A tyrosine, set in a helix with leucines and lysines for neighbours, is the landmark of this site on a tail assembly chaperone from Caudoviricetes, the tailed bacteriophages. Against it sits a 90-residue minibinder. Every structure and binding effect described here is computed, and however plausible, none has been measured.

The target: MLDLAKIAVDPKLSQEGVWAEFWGGRFLLARRGPAYQARLGELYLEKKDLIKSDTKEGTEALMEIYQRSFADTVLLNWEGVSDEGVEIEFSPEAAFKVLSDPRLAELTTFLEQFSLNHSNYREAAEAEVADNVKSTAVS

The starting binder: SEEKKERKIERLRQFFTNQQGLSAENFEDVYEIVNAAYQDYLDGKKSFDEAIDYLLENMSGFLPPDYTREEKRAIVRSMLIFVAVLLDDD

The two are predicted to dock like this:
Amino acid sequence: MLDLAKIAVDPKLSQEGVWAEFWGGRFLLARRGPAYQARLGELYLEKKDLIKSDTKEGTEALMEIYQRSFADTVLLNWEGVSDEGVEIEFSPEAAFKVLSDPRLAELTTFLEQFSLNHSNYREAAEAEVADNVKSTAVS
Amino acid sequence: SEEKKERKIERLRQFFTNQQGLSAENFEDVYEIVNAAYQDYLDGKKSFDEAIDYLLENMSGFLPPDYTREEKRAIVRSMLIFVAVLLDDD
Repeated sequence: MLDLAKIAVDPKLSQEGVWAEFWGGRFLLARRGPAYQARLGELYLEKKDLIKSDTKEGTEALMEIYQRSFADTVLLNWEGVSDEGVEIEFSPEAAFKVLSDPRLAELTTFLEQFSLNHSNYREAAEAEVADNVKSTAVS
Repeated sequence: SEEKKERKIERLRQFFTNQQGLSAENFEDVYEIVNAAYQDYLDGKKSFDEAIDYLLENMSGFLPPDYTREEKRAIVRSMLIFVAVLLDDD
């Protein structure tokens, strides 16, 4: 029997975020939704001339605003992130640099997919998802 | 050429469906509504805010029902901005 409470997305988790683990790093992810979508409009105006140009640079500018919006509104924090042994303190600017690095596409894809999966933002499933991510990242 | 307009429409489709969460089957209906509001804005028949209010009243049903009115307003504003910037020929 379908219990609607079991499939319902929790608005508090959606806004305050859920911790996800990837290779030992922990990432606090809001559910990608209206804040991300609204921020895109603001960023689009900043890059409008490039985006309108119908060029490679215009396409790159469009991808940049997606990454910037994600860094501003979806990726809220991280813990246990370093580069060559030097810990990187979270900031929206640091997040943007990580998300825009093509060498780190596997991480960026994981973060995006996690933030779009409604099952990660259910109250009953929060602990189960966090345990699964932690057990995958522990080796 | 005329293929440039087709590429602009494809960029709008990708934006509406991939970034704003619109079902692909609803793109044409939503685009017609957003473009009509944009044309009214260009013609001076609506202010930008009036165009946003029009979109909120006429396409809210295509947006997730769990979003608040303010969230839906911000989304339709983003869609209108994207159309205005991409289709503006100046």

The binder presents helix 1, helix 4 and two loop segments to the surface around the target's Tyr44. Substituted residues are always the binder's, and the partners they touch are the target's. Each mutant is built on, and compared with, the best design so far, the incumbent.

We begin with glutamine 20 to asparagine and phenylalanine 82 to histidine. Gln20 hydrogen-bonds to Gln37, and Phe82 packs against Tyr44 and Leu62. The pair appears to impair binding, and the incumbent stays. The mutant has no reliable pose, so there are no new contacts to read. A shorter amide may fall short of its partner, and a polar imidazole may suit the greasy patch poorly.

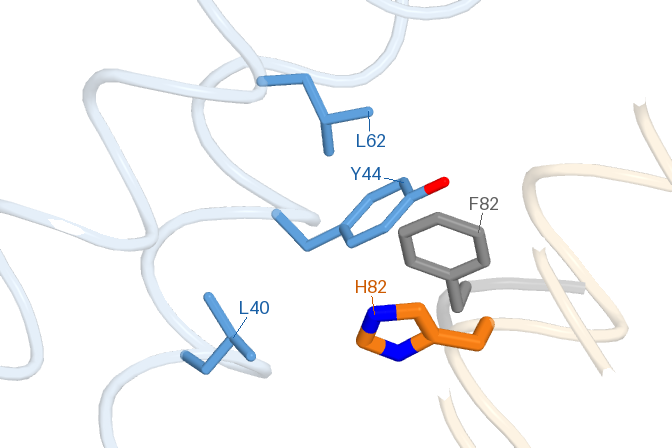
Phenylalanine 82 to histidine near the target's Leu40, Tyr44 and Leu62, with the old side chain gray, the new one orange and target residues blue. Only one of the repeated predictions is pictured each time, with dashes for its possible hydrogen bonds; some don't hold up in repeat predictions, and the text doesn't count them.

Next come asparagine 18 to aspartate, glutamine 19 to asparagine and aspartate 88 to threonine. Residues 18 and 88 hydrogen-bond through backbone to Arg32 and Lys52 respectively, while Gln19 bonds to Tyr36 and lies against Leu40 and Tyr66. Predicted binding strength shrinks, and the variant is dropped. Its placement is uncertain; shortening Gln19 could cost contacts, but that substitution is not isolated.

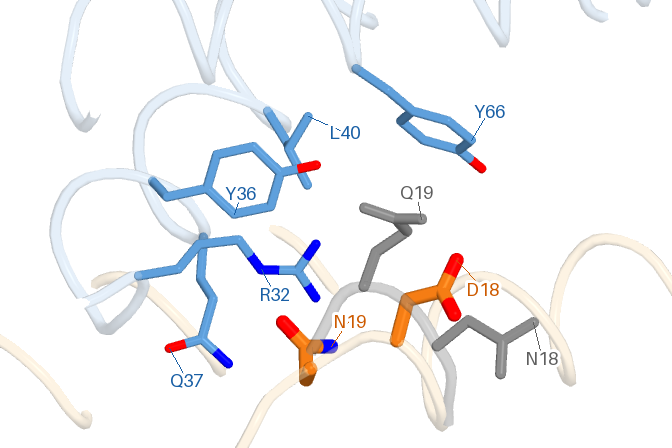
Glutamine 19 to asparagine and asparagine 18 to aspartate, laid onto the earlier pose beside the target's Arg32, Tyr36, Gln37, Leu40 and Tyr66.

Arginine 7 to alanine is paired with leucine 86 to isoleucine. Arg7 forms a salt bridge with Asp54, and Leu86 grazes Tyr44 and Ile51. Swapped into the incumbent, these impair modelled binding and are not kept. No trustworthy complex emerges. Alanine cannot make the salt bridge, an obvious suspect, though isoleucine's branching may also sit less comfortably in a helix.

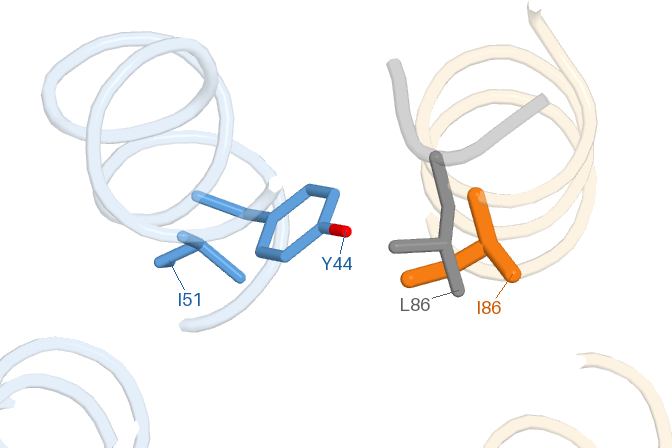
Leucine 86 to isoleucine beside the target's Tyr44 and Ile51.

Another mutant combines arginine 11 to tryptophan with aspartate 90 to glutamate. Arg11 hydrogen-bonds to Thr59 and the backbone of Ile51; Asp90 only brushes Lys52. In silico this looks like a downgrade, so the starting design stands. The pose is unresolved, but a rigid indole is probably a poor replacement for a flexible guanidinium-tipped chain that can donate several hydrogen bonds.

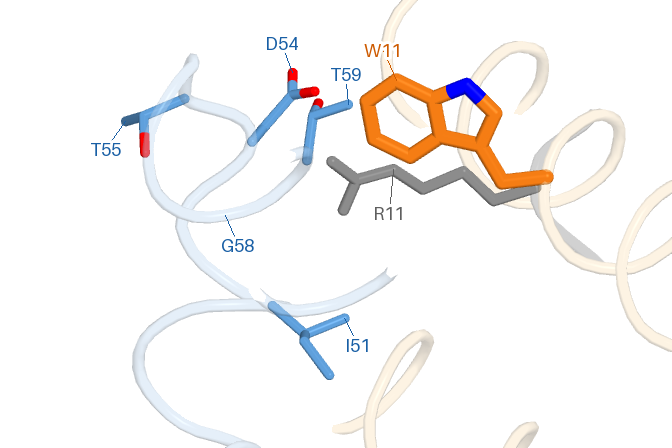
Arginine 11 to tryptophan, laid onto the earlier pose near the target's Ile51, Asp54 and Thr59.

Now take phenylalanine 15 to tyrosine with phenylalanine 82 to leucine. The first ring rests on Leu40 and Tyr66, the second on Tyr44 and Leu62. The calculation suggests far better binding, and this becomes the incumbent. Tyr15 lies against Leu62 and Tyr66, while Leu82 keeps both of the old ring's partners. Elsewhere, the binder's Glu71 gains a salt bridge to Arg31 and its Ala74 settles onto Pro34 and Gln37, while hydrogen bonds to the target's Thr59, Arg32 and Tyr36 disappear. The binder seems to reseat itself, perhaps because leucine takes less room, though the credit belongs to the pair.

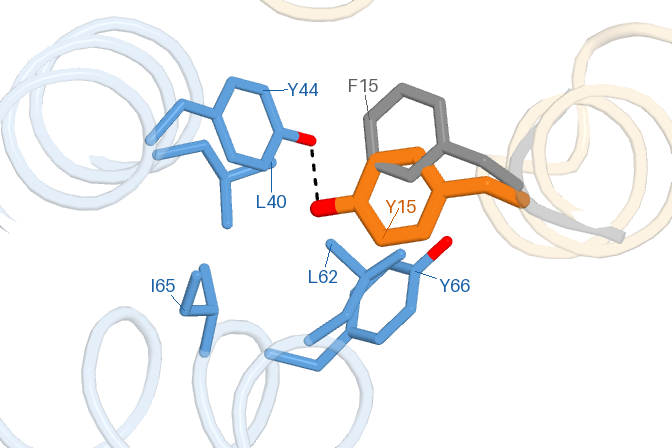
Phenylalanine 15 to tyrosine, with the old binder laid onto the new pose, near the target's Leu40, Tyr44, Leu62 and Tyr66.

On that background we have glutamine 20 to methionine and glutamate 71 to valine. Gln20 now lacks a steady partner, whereas Glu71 pairs with Arg31 and packs on Pro34. These appear to impair binding severely and are discarded. The complex cannot be placed with confidence. Valine offers neither glutamate's charge nor its reach, which may matter here.

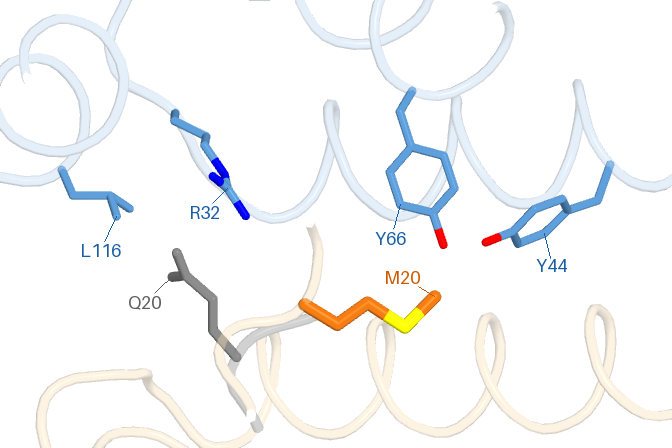
Glutamine 20 to methionine among the target's Arg32, Tyr44, Tyr66 and Leu116.

The next mutant carries glutamate 32 to lysine, aspartate 66 to glutamate and isoleucine 75 to glutamine. Glu32, in helix 2, makes no lasting contact; Asp66 skims His118, and Ile75 leans on Gln37. Predicted binding grows stronger, and all three carry forward. Lys32 still has no partner, Glu66 now packs against His118, and Gln75 stays on Gln37. The extra methylene plausibly lets the loop reach the histidine, and an amide is a reasonable neighbour for another amide.

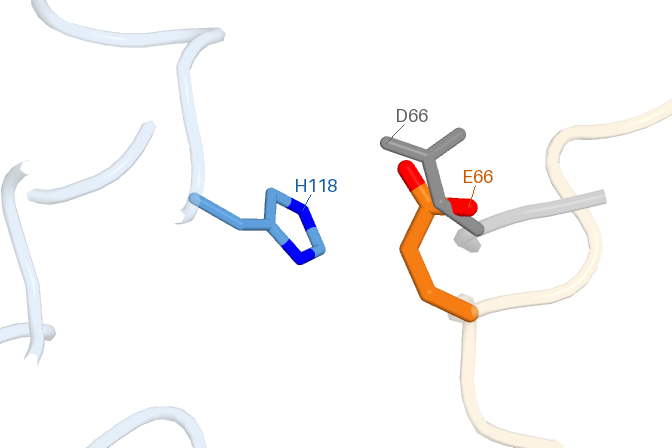
Aspartate 66 to glutamate beside the target's His118.

Then come tyrosine 15 to arginine, proline 64 to aspartate and alanine 84 to isoleucine. Tyr15 contacts Leu62 and Tyr66; the other two have no steady partners. Together they boost modelled binding, giving a new incumbent. Arg15 retains both contacts and adds Met63, presumably because its long aliphatic stem can lie along a hydrophobic surface. Asp64 just reaches His118, to which the binder's Glu66 now hydrogen-bonds. Ile84 makes no steady target contact, and the individual contributions cannot be separated.

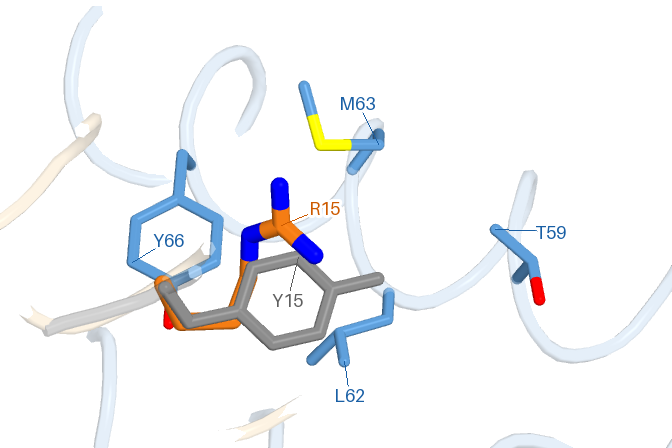
Tyrosine 15 to arginine near the target's Thr59, Leu62, Met63 and Tyr66.

Alanine 74 to tyrosine comes with leucine 86 to tyrosine. Ala74 sits against Pro34 and Gln37, and Leu86 against Ile51. Computationally this is a steep downgrade, and neither is retained. There is no dependable pose to inspect, but where a methyl group already touches the target, a phenol ring is likely to crowd it. The ring at 86 could be equally at fault.

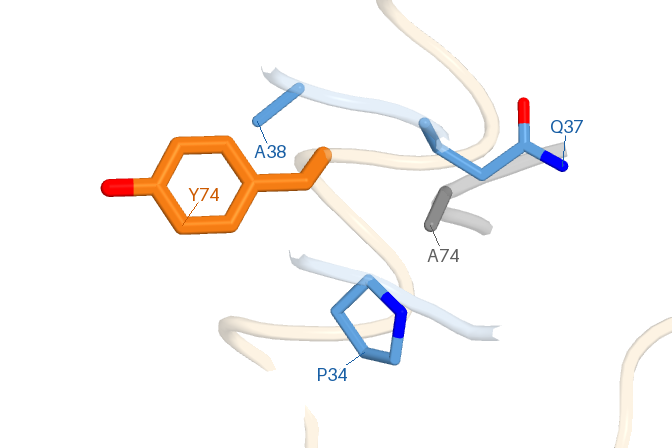
Alanine 74 to tyrosine beside the target's Pro34, Gln37 and Ala38.

Consider glutamate 71 to leucine with leucine 82 to tyrosine. Glu71 holds Arg31 and Pro34, while Leu82 packs against Tyr44. The prediction is much poorer binding, leaving the incumbent in place. No convincing arrangement is found. Leucine forfeits the salt bridge, and tyrosine brings bulk and a hydroxyl to a hydrophobic contact; either might be enough.

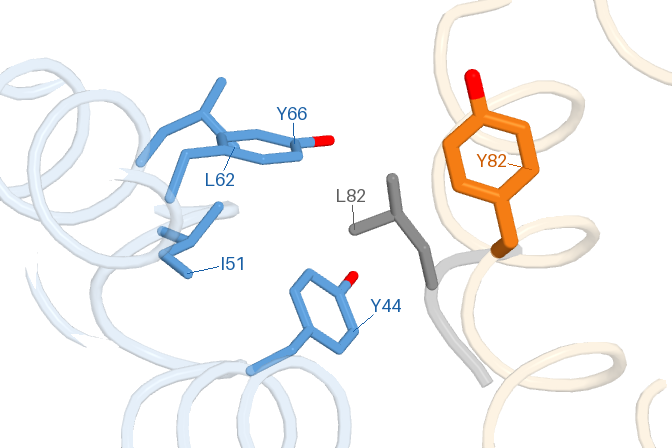
Leucine 82 to tyrosine among the target's Tyr44, Ile51, Leu62 and Tyr66.

Leucine 86 to tyrosine returns, this time with aspartate 88 to asparagine. Leu86 touches Ile51, and Asp88 has its backbone hydrogen bond to Lys52. The combination appears to weaken binding sharply and is set aside, again without a reliable pose. Two failures sharing Tyr86 cast suspicion on that ring, although removing a negative charge near a lysine could also hurt.

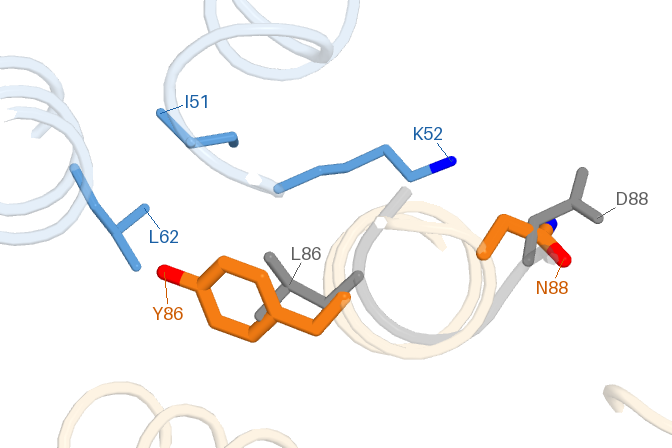
Leucine 86 to tyrosine and aspartate 88 to asparagine, laid onto the earlier pose near the target's Ile51, Lys52 and Leu62.

Another combination is glutamine 19 to tyrosine, leucine 82 to phenylalanine and leucine 86 to methionine. Gln19 has a backbone hydrogen bond to Arg32 and packs on Tyr66; the leucines touch Tyr44 and Ile51 respectively. Predicted binding strength falls steeply, and the incumbent holds. The binder's position is unclear. Two added rings may overfill the interface, but this does not test the return to Phe82 alone.

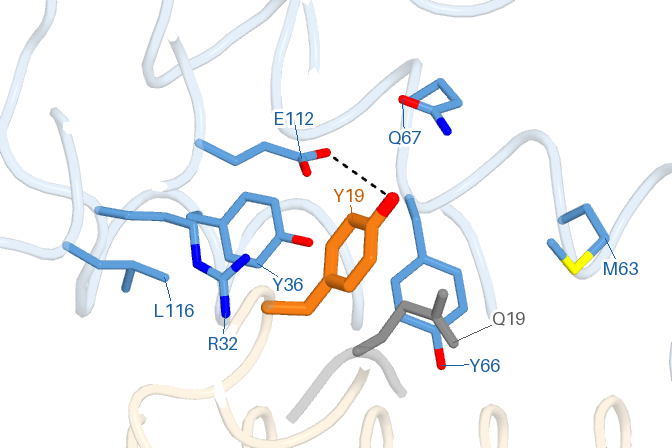
Glutamine 19 to tyrosine near the target's Arg32, Tyr36, Tyr66 and Leu116.

Next are aspartate 64 to asparagine, glutamate 71 to aspartate and glutamine 75 to phenylalanine. Asp64 lightly touches His118, Glu71 engages Arg31 and Pro34, and Gln75 rests on Gln37. In the incumbent, these greatly impair computed binding and are rejected. Yet Asp71 and Phe75 keep the old partners, and the binder's Glu70 gains contact with Pro34. Asn64 leaves His118, and the binder's Asp90 loses a salt bridge to Lys52. These modest changes hardly explain so large a drop, but an acid at 71 is evidently no guarantee.

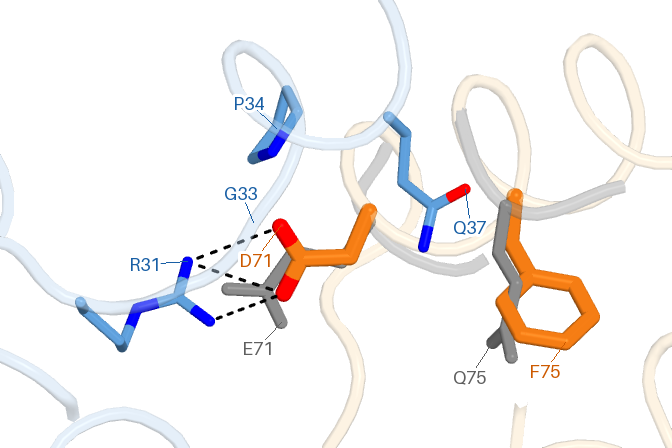
Glutamate 71 to aspartate and glutamine 75 to phenylalanine beside the target's Arg31, Pro34 and Gln37.

Glutamine 20 to methionine now joins glutamate 71 to tyrosine and glutamine 75 to glutamate. In this incumbent Gln20 hydrogen-bonds to Gln37, Glu71 still meets Arg31 and Pro34, and Gln75 packs on Gln37. The model shows a major downgrade, so nothing carries over. Met20 merely grazes Arg32, Tyr71 keeps Pro34 without the salt bridge, and Glu75 remains on Gln37. The binder's Leu86 also leaves Ile51. The lost polar links are a likely cost that packing does not repay.

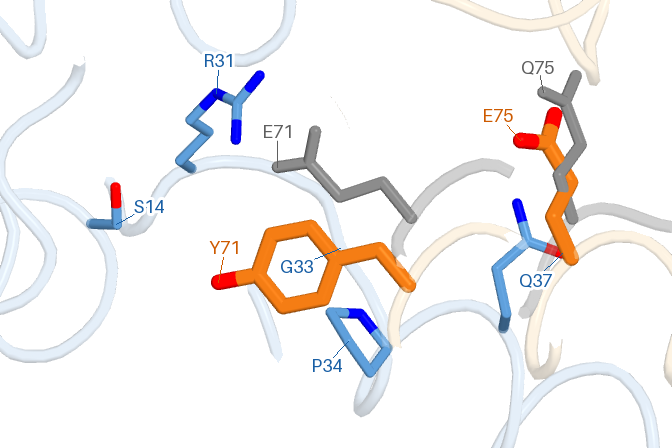
Glutamate 71 to tyrosine and glutamine 75 to glutamate near the target's Arg31, Pro34 and Gln37.

Asparagine 18 to glutamate and leucine 80 to phenylalanine alter two residues with no steady target contact. The calculation suggests better binding, and the mutant takes over as incumbent. Neither new side chain gains a partner. Instead, the binder's Arg11 adds a hydrogen bond to the Lys52 backbone and packs on Asp54, and its Asp64 hydrogen-bonds to His118. Meanwhile Leu86 loses Ile51, and Asp88 its backbone bond to Lys52. The effect is presumably indirect, perhaps a small adjustment of the binder's helices.

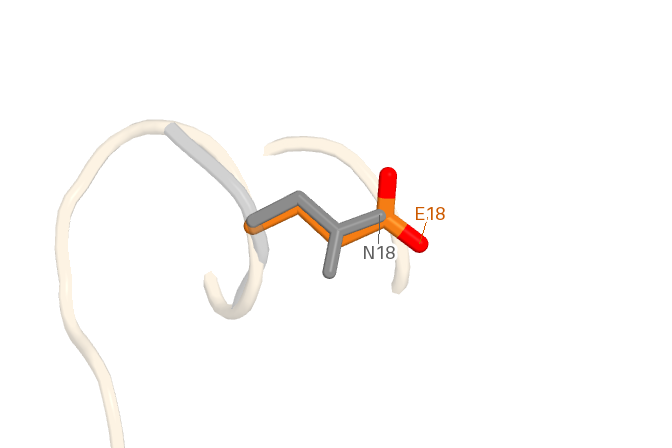
Asparagine 18 to glutamate, with no target residue close enough to be drawn.

Glutamine 19 to glutamate is tried with isoleucine 81 to leucine. Gln19 contacts Arg32 and Tyr66, and Ile81 covers Gly41, Tyr44 and Leu45. These appear to have essentially no effect on binding, and the incumbent is kept. Glu19 preserves both contacts, probably because its shape matches glutamine's, but brings its charge near the target's Glu112. Leu81 keeps Gly41 and Leu45 while losing Tyr44, and the binder's Arg15 slips off Met63. These small liabilities seem to be tolerated.

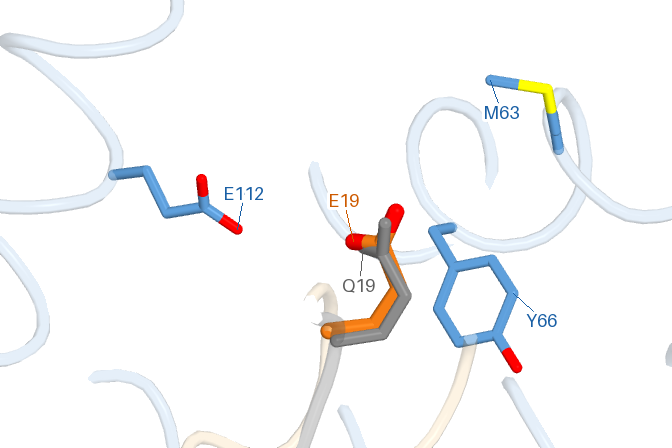
Glutamine 19 to glutamate near the target's Met63, Tyr66 and Glu112.

The best design is therefore the one completed by Glu18 and Phe80, which also carries Arg15, Lys32, Asp64, Glu66, Gln75, Leu82 and Ile84. It is predicted to bind far better than the starting design, with a confidently modelled interface.

Its sequence: SEEKKERKIERLRQRFTEQQGLSAENFEDVYKIVNAAYQDYLDGKKSFDEAIDYLLENMSGFLDPEYTREEKRAQVRSMFILVIVLLDDD

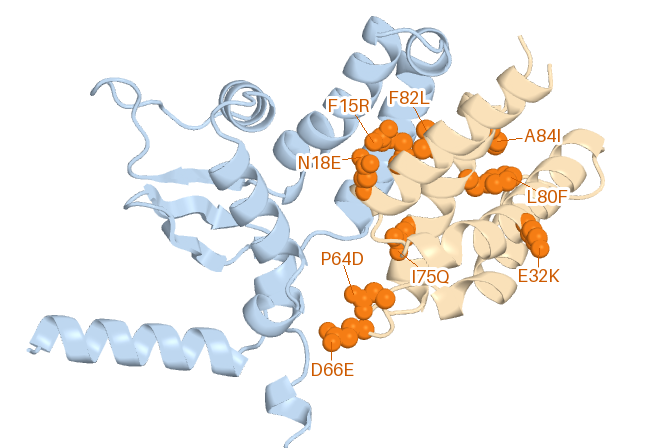
The whole final complex, target pale blue and binder pale orange, with side chains that differ from the start as orange spheres.

For this target, the predictions favor an aliphatic centre ringed by polar contacts. The binder's Ile81, Leu82 and Val85 cover the target's Tyr44, and the long side chain of Arg15 lies across Leu62, Met63 and Tyr66. A small residue at binder position 74 fits against Pro34 and Gln37, with Gln20, Gln75 and Ser78 gathered around that same target glutamine. Position 19 takes glutamine or glutamate against Tyr66.

At the rim, the models favor arginines at binder positions 7 and 11 for Asp54 and the neighbouring backbone, glutamate at 71 for Arg31, acids at 64 and 66 beside His118, and aspartates at 88 and 90 for Lys52. They argue against introducing aromatic rings at 19, 74, 82 or 86, shortening the glutamines at 19 and 20, and replacing Arg7, Arg11 or Glu71. Since every mutant carries several substitutions, these preferences are inferred from combinations, and none is established for a single residue.